The target is an Activator of Hsp90 ATPase homologue 1/2-like C-terminal domain-containing protein from Actinomycetes.

Target sequence: MTETTYEVNISRYFDAAPELVYRAFTDPEQLAQWFGPLMFVVPIDTVDVDVRPGGHWKLTMVGKDNPEWRAPINATFTEVVENQLIVGYETAESIPGIEDGTQMSLSIEFIPEGDGTRLELRQGPFPEQMREMSELGWSQSFYKLDALLATPPQFRNTPVEDAS

Starting minibinder sequence: SKKKVIKKAKDVAKAIEESPDDFDKILDALEDLMDERIKTPNEFKDEKSLAMLYFQYSNIENIDDPEMKKRIVKLLYGFVKAYIKFLEKQ

All structures and outcomes here are predictions from a structural model, plausible but not checked by experiment.

## Trial 1: I38L and K70R

Mutating the binder with I38L and K70R leaves predicted binding about the same, and the starting design remains the parent. In helix 2, leucine rests against target E68 and W69 just as isoleucine does, so this patch appears to accept either shape of aliphatic side chain. Binder position 70, in helix 4, has no lasting contact with the target as lysine or as arginine.

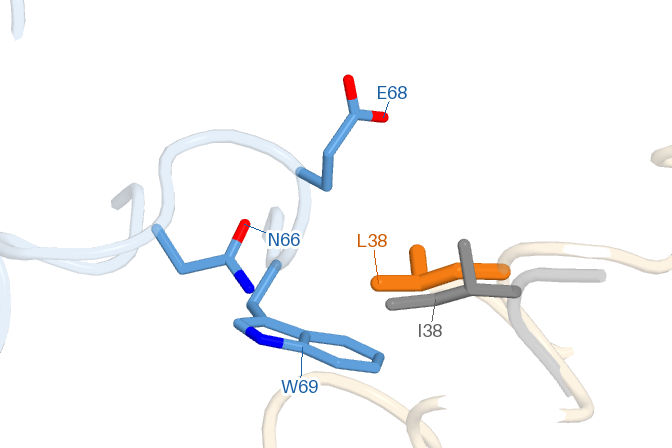
I38L beside target N66, E68 and W69, with the old side chain in gray, the new one in orange and the target's residues in blue. The close-ups each come from a single predicted structure, whose polar contacts are dashed; the description keeps to bonds found in a majority of the models.

## Trial 2: R71Y and F79H

R71Y and F79H, both in helix 4, are predicted to impair binding severely and are dropped. Tyrosine trades the salt bridge from binder R71 to target E132 for a hydrogen bond and some packing. Histidine still meets target M133 but loses the contact that F79 makes with target P96, and binder L75 comes away from target Q129. Either the lost charge pair or a more polar ring on a nonpolar patch could be responsible.

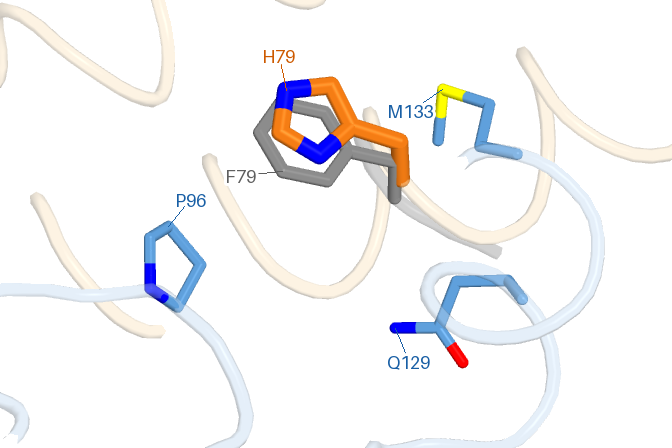
F79H with target P96, Q129 and M133.

## Trial 3: F55L and F86N

With F55L and F86N, the design is a far poorer predicted binder, and the parent stays. The variant has no reliable placement on the target, so only the old contacts offer clues. Binder F55, in helix 3, sits among target P37, F40, M133, L136 and G137, while binder F86, in helix 4, lies against target S94 and P96. Replacing both rings with smaller side chains probably removes too much nonpolar packing, though their shares cannot be separated.

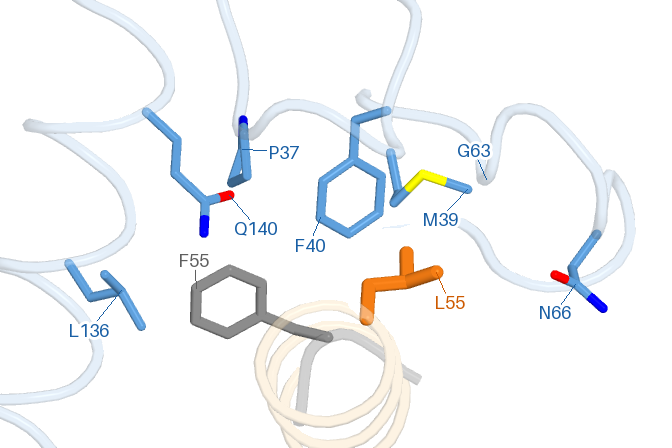
F55L among target P37, M39, F40, G63, N66, L136 and Q140.

## Trial 4: N62T and F86D

The pair N62T and F86D underperforms badly in silico and is discarded. Again the model finds no dependable binding arrangement. Binder N62, in helix 3, only grazes target M39, whereas F86 covers part of the target loop at S94 and P96. Aspartate is the likelier culprit, since it puts a charge where a ring lies against proline, but it is not tested alone.

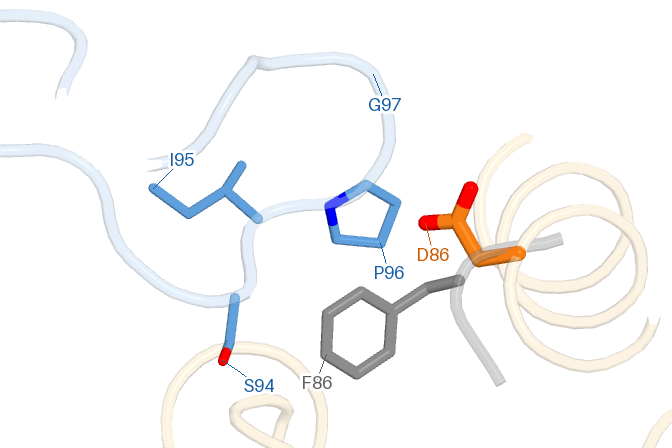
F86D beside target S94, I95, P96 and G97.

## Trial 5: F55M

F55M on its own is predicted to destabilize the complex greatly, so F55 stays. Methionine reaches target P37 and M133 but gives up F40, L136 and G137. Elsewhere, binder E47 loses its salt bridge to target R70, and binder K48 its packing against target P72. A new hydrogen bond from the backbone of binder K45 to target S94, and new packing of binder M52 against target M130, do not compensate.

Hydrophobicity alone seems insufficient here. The pocket probably needs a broad, rigid ring to span its walls and hold helix 3 in position.

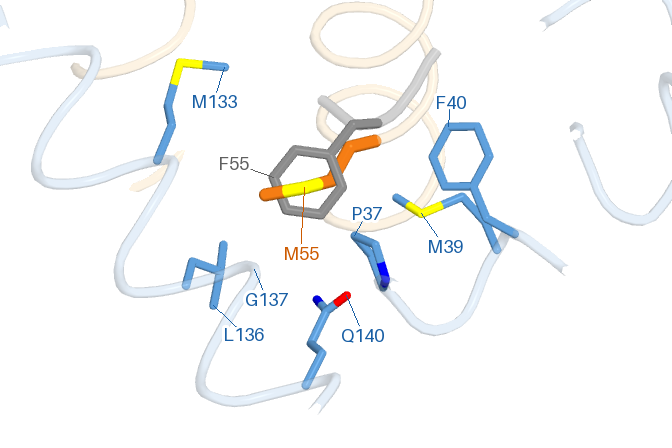
F55M among target P37, M39, F40, M133, L136, G137 and Q140.

## Trial 6: M52L and Y54L

A design carrying M52L and Y54L in helix 3 is expected to be a much weaker binder and is set aside. Its position on the target is uncertain. In the parent, M52 touches target M133, while Y54 lies against target M39, F40, G63, N66 and W69 and hydrogen-bonds to N66 and the M39 backbone. Leucine has neither tyrosine's reach nor its hydroxyl, making Y54L the stronger suspect, although M52L may contribute.

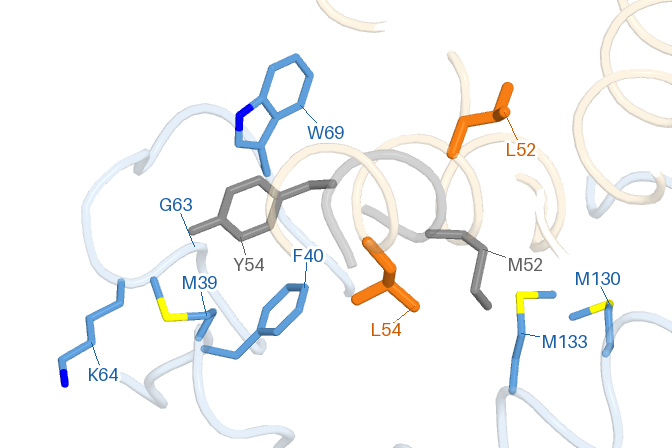
Y54L and M52L, with the variant laid onto the parent's pose, near target M39, F40, G63, K64, W69, M130 and M133.

## Trial 7: L50W

L50W is predicted to impair binding sharply and is not kept. Binder L50, in helix 3, leans on target W69, which also meets binder M34, I38 and Y54. With tryptophan at this position, no convincing complex emerges. A second indole might seem a natural partner for the target's W69, but there is probably too little room for it.

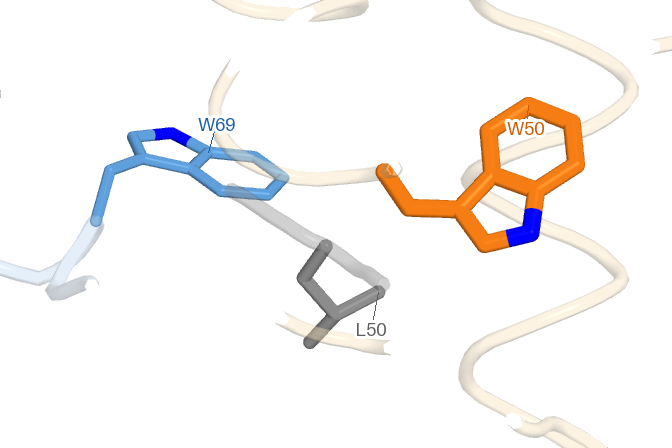
L50W next to target W69.

## Trial 8: F79L

The F79L variant performs about as well as the parent in silico and does not replace it. Leucine loses target P96 and only brushes M133. Binder M52 picks up target M130, while binder K48 and A51 let go of target P72 and F40, respectively. The ring at position 79 thus appears dispensable when the replacement is nonpolar. Its lost contact with P96 is unlikely to explain trial 2 by itself.

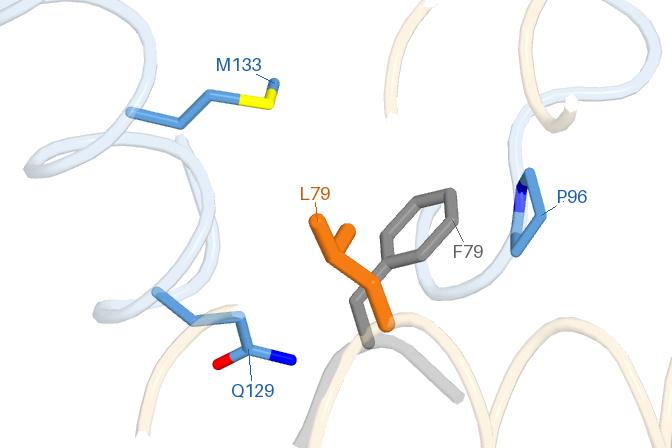
F79L with target P96, Q129 and M133.

## Trial 9: I38L and G78E

Together, I38L and G78E are predicted to improve binding, and this design becomes the parent. Binder L38 keeps the contacts with target E68 and W69. In helix 4, glutamate now rests against target Q129, which glycine scarcely reaches, while binder A51 loses contact with target F40.

Since I38L accompanies no change in trial 1, G78E is the more plausible source of the gain, though it is not isolated. Glutamate adds contact surface and generally favors a helix more than glycine does.

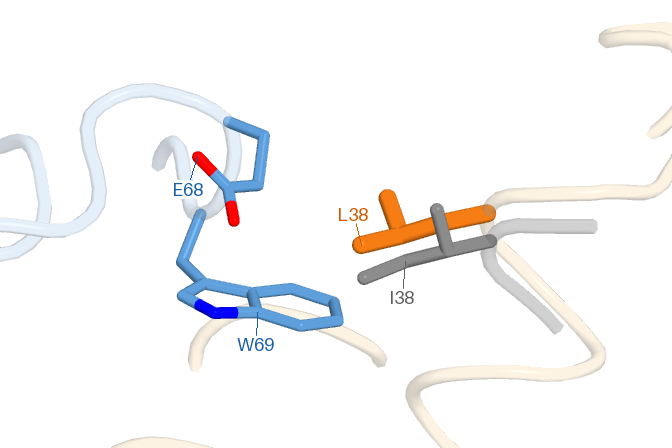
I38L against target E68 and W69.

## Trial 10: E47S and E78G

E47S, combined with the reversion E78G, gives a poorer predicted binder, and neither is retained. Binder E47, in helix 3, lies against target R70 and P72 and forms a salt bridge with the arginine. Serine is short and uncharged and hardly reaches either, while glycine gives up the packing against target Q129. Binder K48 also loses target P72, and binder S49 and A82 lose target P96, although F55 gains target Q140. Both mutations remove contacts, so either could account for the decline.

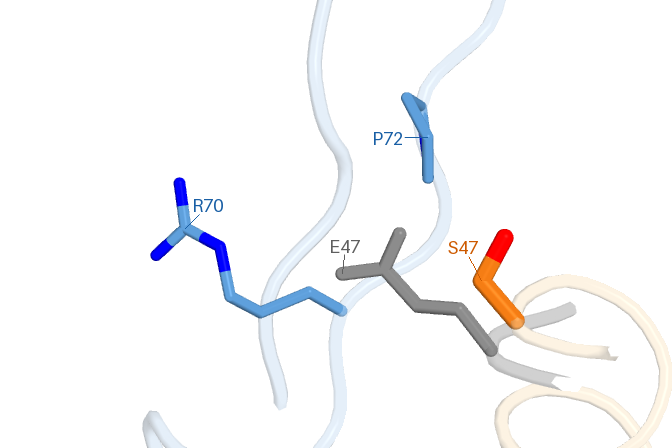
E47S near target R70 and P72.

## Trial 11: A51F

A51F is predicted to destabilize the complex substantially, so alanine stays. The new ring in helix 3 keeps the contact with target A71 and adds target F40. Binder K45 also gains a salt bridge to target E93, while binder K48 loses target P72. These contacts do not explain so large a drop. A reasonable inference is that the helix runs close to the target here, and a bulky side chain disturbs its seating.

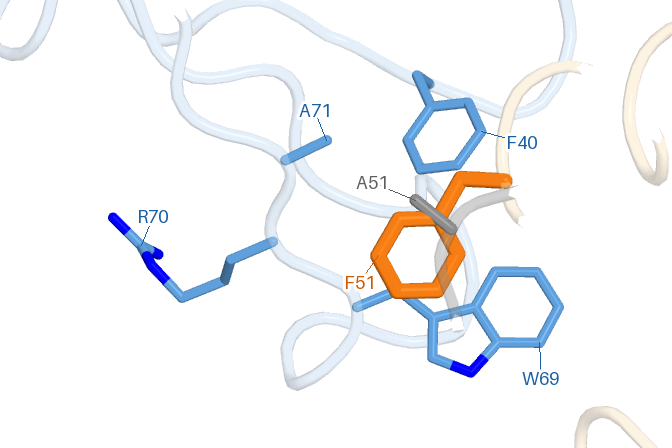
A51F among target F40, W69, R70 and A71.

## Trial 12: E47M and F55M

The design with E47M and F55M falls far short of the parent in silico and is dropped. Binder M47 loses the salt bridge and packing at target R70 and P72, and merely skims W69. Binder M55 retains only target F40 from the phenylalanine's pocket. F55M is already very costly alone in trial 5, so this result says little about E47M itself.

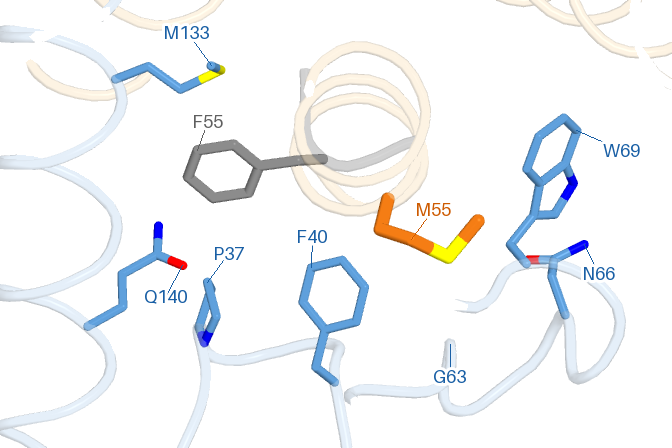
F55M with target P37, F40, G63, N66, W69, M133 and Q140.

## Trial 13: Q56F and L75Q

Q56F and L75Q make little difference to predicted binding, and the parent is unchanged. In helix 3, phenylalanine meets target M133 as glutamine does, without finding another partner. In helix 4, glutamine preserves leucine's packing against target Q129 and M133 and forms a hydrogen bond with E132. This partly polar face of the target helix seems to tolerate different chemistries, although opposing effects of the mutations could be cancelling.

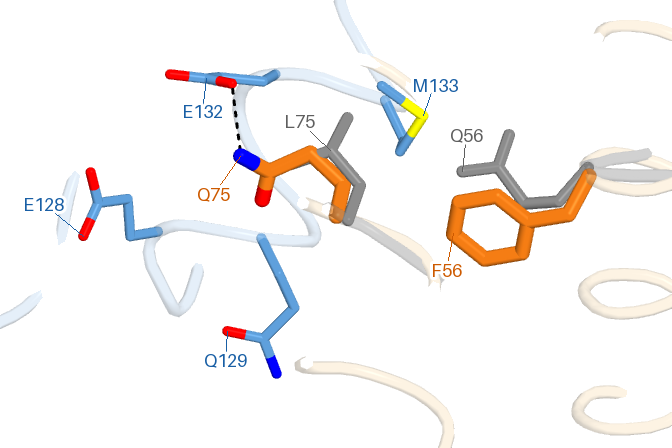
L75Q and Q56F beside target E128, Q129, E132 and M133.

## Trial 14: E47L and R71A

With E47L and R71A, the design is expected to be a far weaker binder and is not carried forward. The model cannot settle on how it binds. The mutations remove the charges behind the salt bridges from binder E47 to target R70 and from binder R71 to target E132. These pairs lie in different parts of the interface and may help orient the binder, but their separate importance is unresolved.

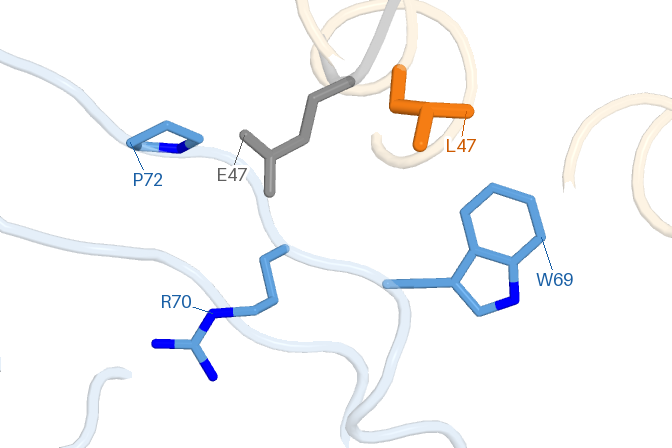
E47L near target W69, R70 and P72.

## Trial 15: R71K

R71K is roughly neutral for predicted binding, and the parent keeps its arginine. Lysine makes only glancing contact with target E132 in place of the salt bridge. Binder F55 gains target Q140, and binder K48 loses target P72. A firm salt bridge at binder position 71 therefore seems unnecessary. A nearby positive charge may be enough, which would fit trials 2 and 14, though each includes another mutation.

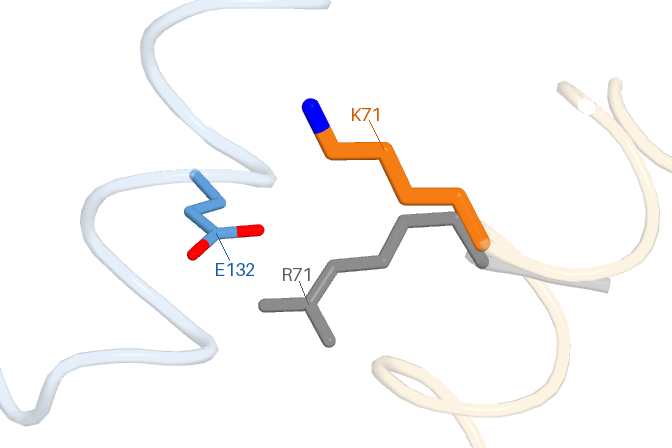
R71K opposite target E132.

## Trial 16: E47N and N62F

The combination of E47N and N62F underperforms the parent in silico and is left behind. Asparagine barely reaches target R70, losing both the salt bridge and the contact with P72. Phenylalanine adds packing against target M39, and binder A51 regains target F40, but binder K48 and M52 lose target P72 and M133, respectively. Every variant that replaces E47 fares worse, which suggests the glutamate matters, although it is never changed alone.

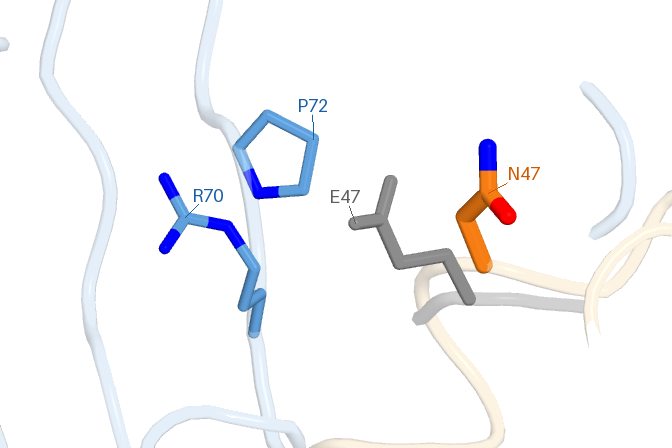
E47N near target R70 and P72.

## Trial 17: L50G

L50G is predicted to improve binding and is adopted. Glycine makes almost no contact with target W69, but binder R37 now lies against that ring. Binder D46 also gains target S94, and binder A51 recovers target F40. Removing the leucine probably lets the binder settle more closely around W69, enough to offset glycine's usual cost in a helix. The result with tryptophan in trial 7 fits the same picture of a crowded position.

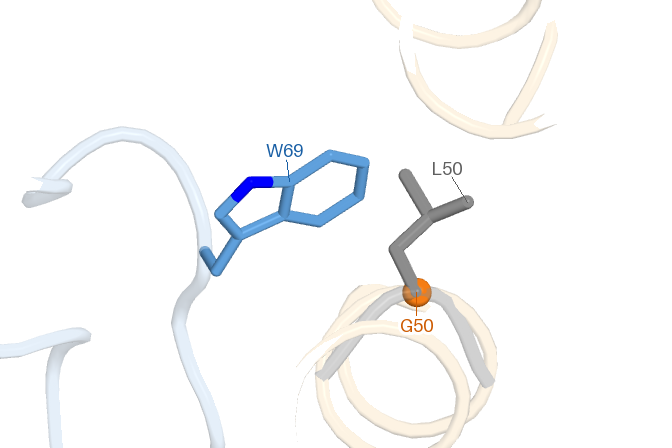
L50G next to target W69.

## The final design

The best design overall comes from trial 17 and carries I38L, L50G and G78E. It far outperforms the starting design in silico, and its interface is predicted with confidence.

Final sequence: SKKKVIKKAKDVAKAIEESPDDFDKILDALEDLMDERLKTPNEFKDEKSGAMLYFQYSNIENIDDPEMKKRIVKLLYEFVKAYIKFLEKQ

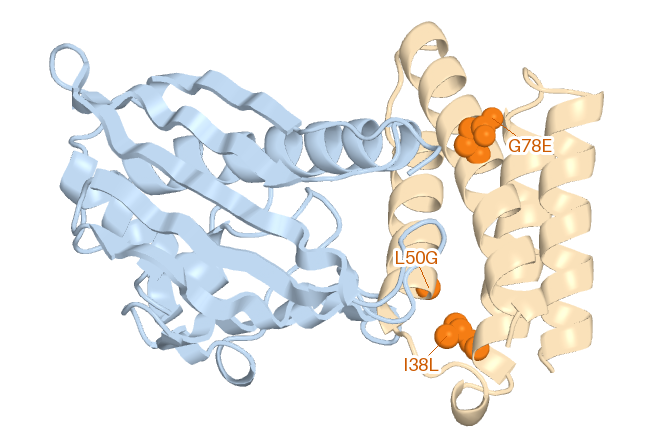
The whole final complex, with the target in pale blue, the binder in pale orange and the side chains that differ from the start as orange spheres.

## What the target wants

The predictions favor aromatic anchors on binder helix 3. The clearest is F55, in the pocket formed by target P37, F40, M133, L136 and G137, where methionine is a poor substitute. Y54 combines packing with hydrogen bonds, in the final design to the backbone of target M39 and K64. On helix 4, F86 covers target S94, I95 and P96. The case for Y54 and F86 rests on their contacts and on paired mutations.

Just before the helix 3 anchors, small side chains are favored: glycine at binder position 50 and alanine at 51. That leaves binder M34, R37 and L38 to meet target W69 from helix 2, with isoleucine apparently also acceptable at 38.

The favored designs keep complementary charges, with binder E47 facing target R70 and arginine or lysine at binder position 71 facing target E132. Binder K48 also pairs with target E90, though it is never mutated. Glutamate at binder position 78, against target Q129, is probably preferable to glycine. Binder positions 56, 75 and 79 appear more forgiving, within the few substitutions tried.

The predictions argue against large rings at binder positions 50 and 51 and against giving up the ring at 55. Less firmly, they also discourage leucine at 54, small polar residues at 86, and removing the charges at 47 and 71.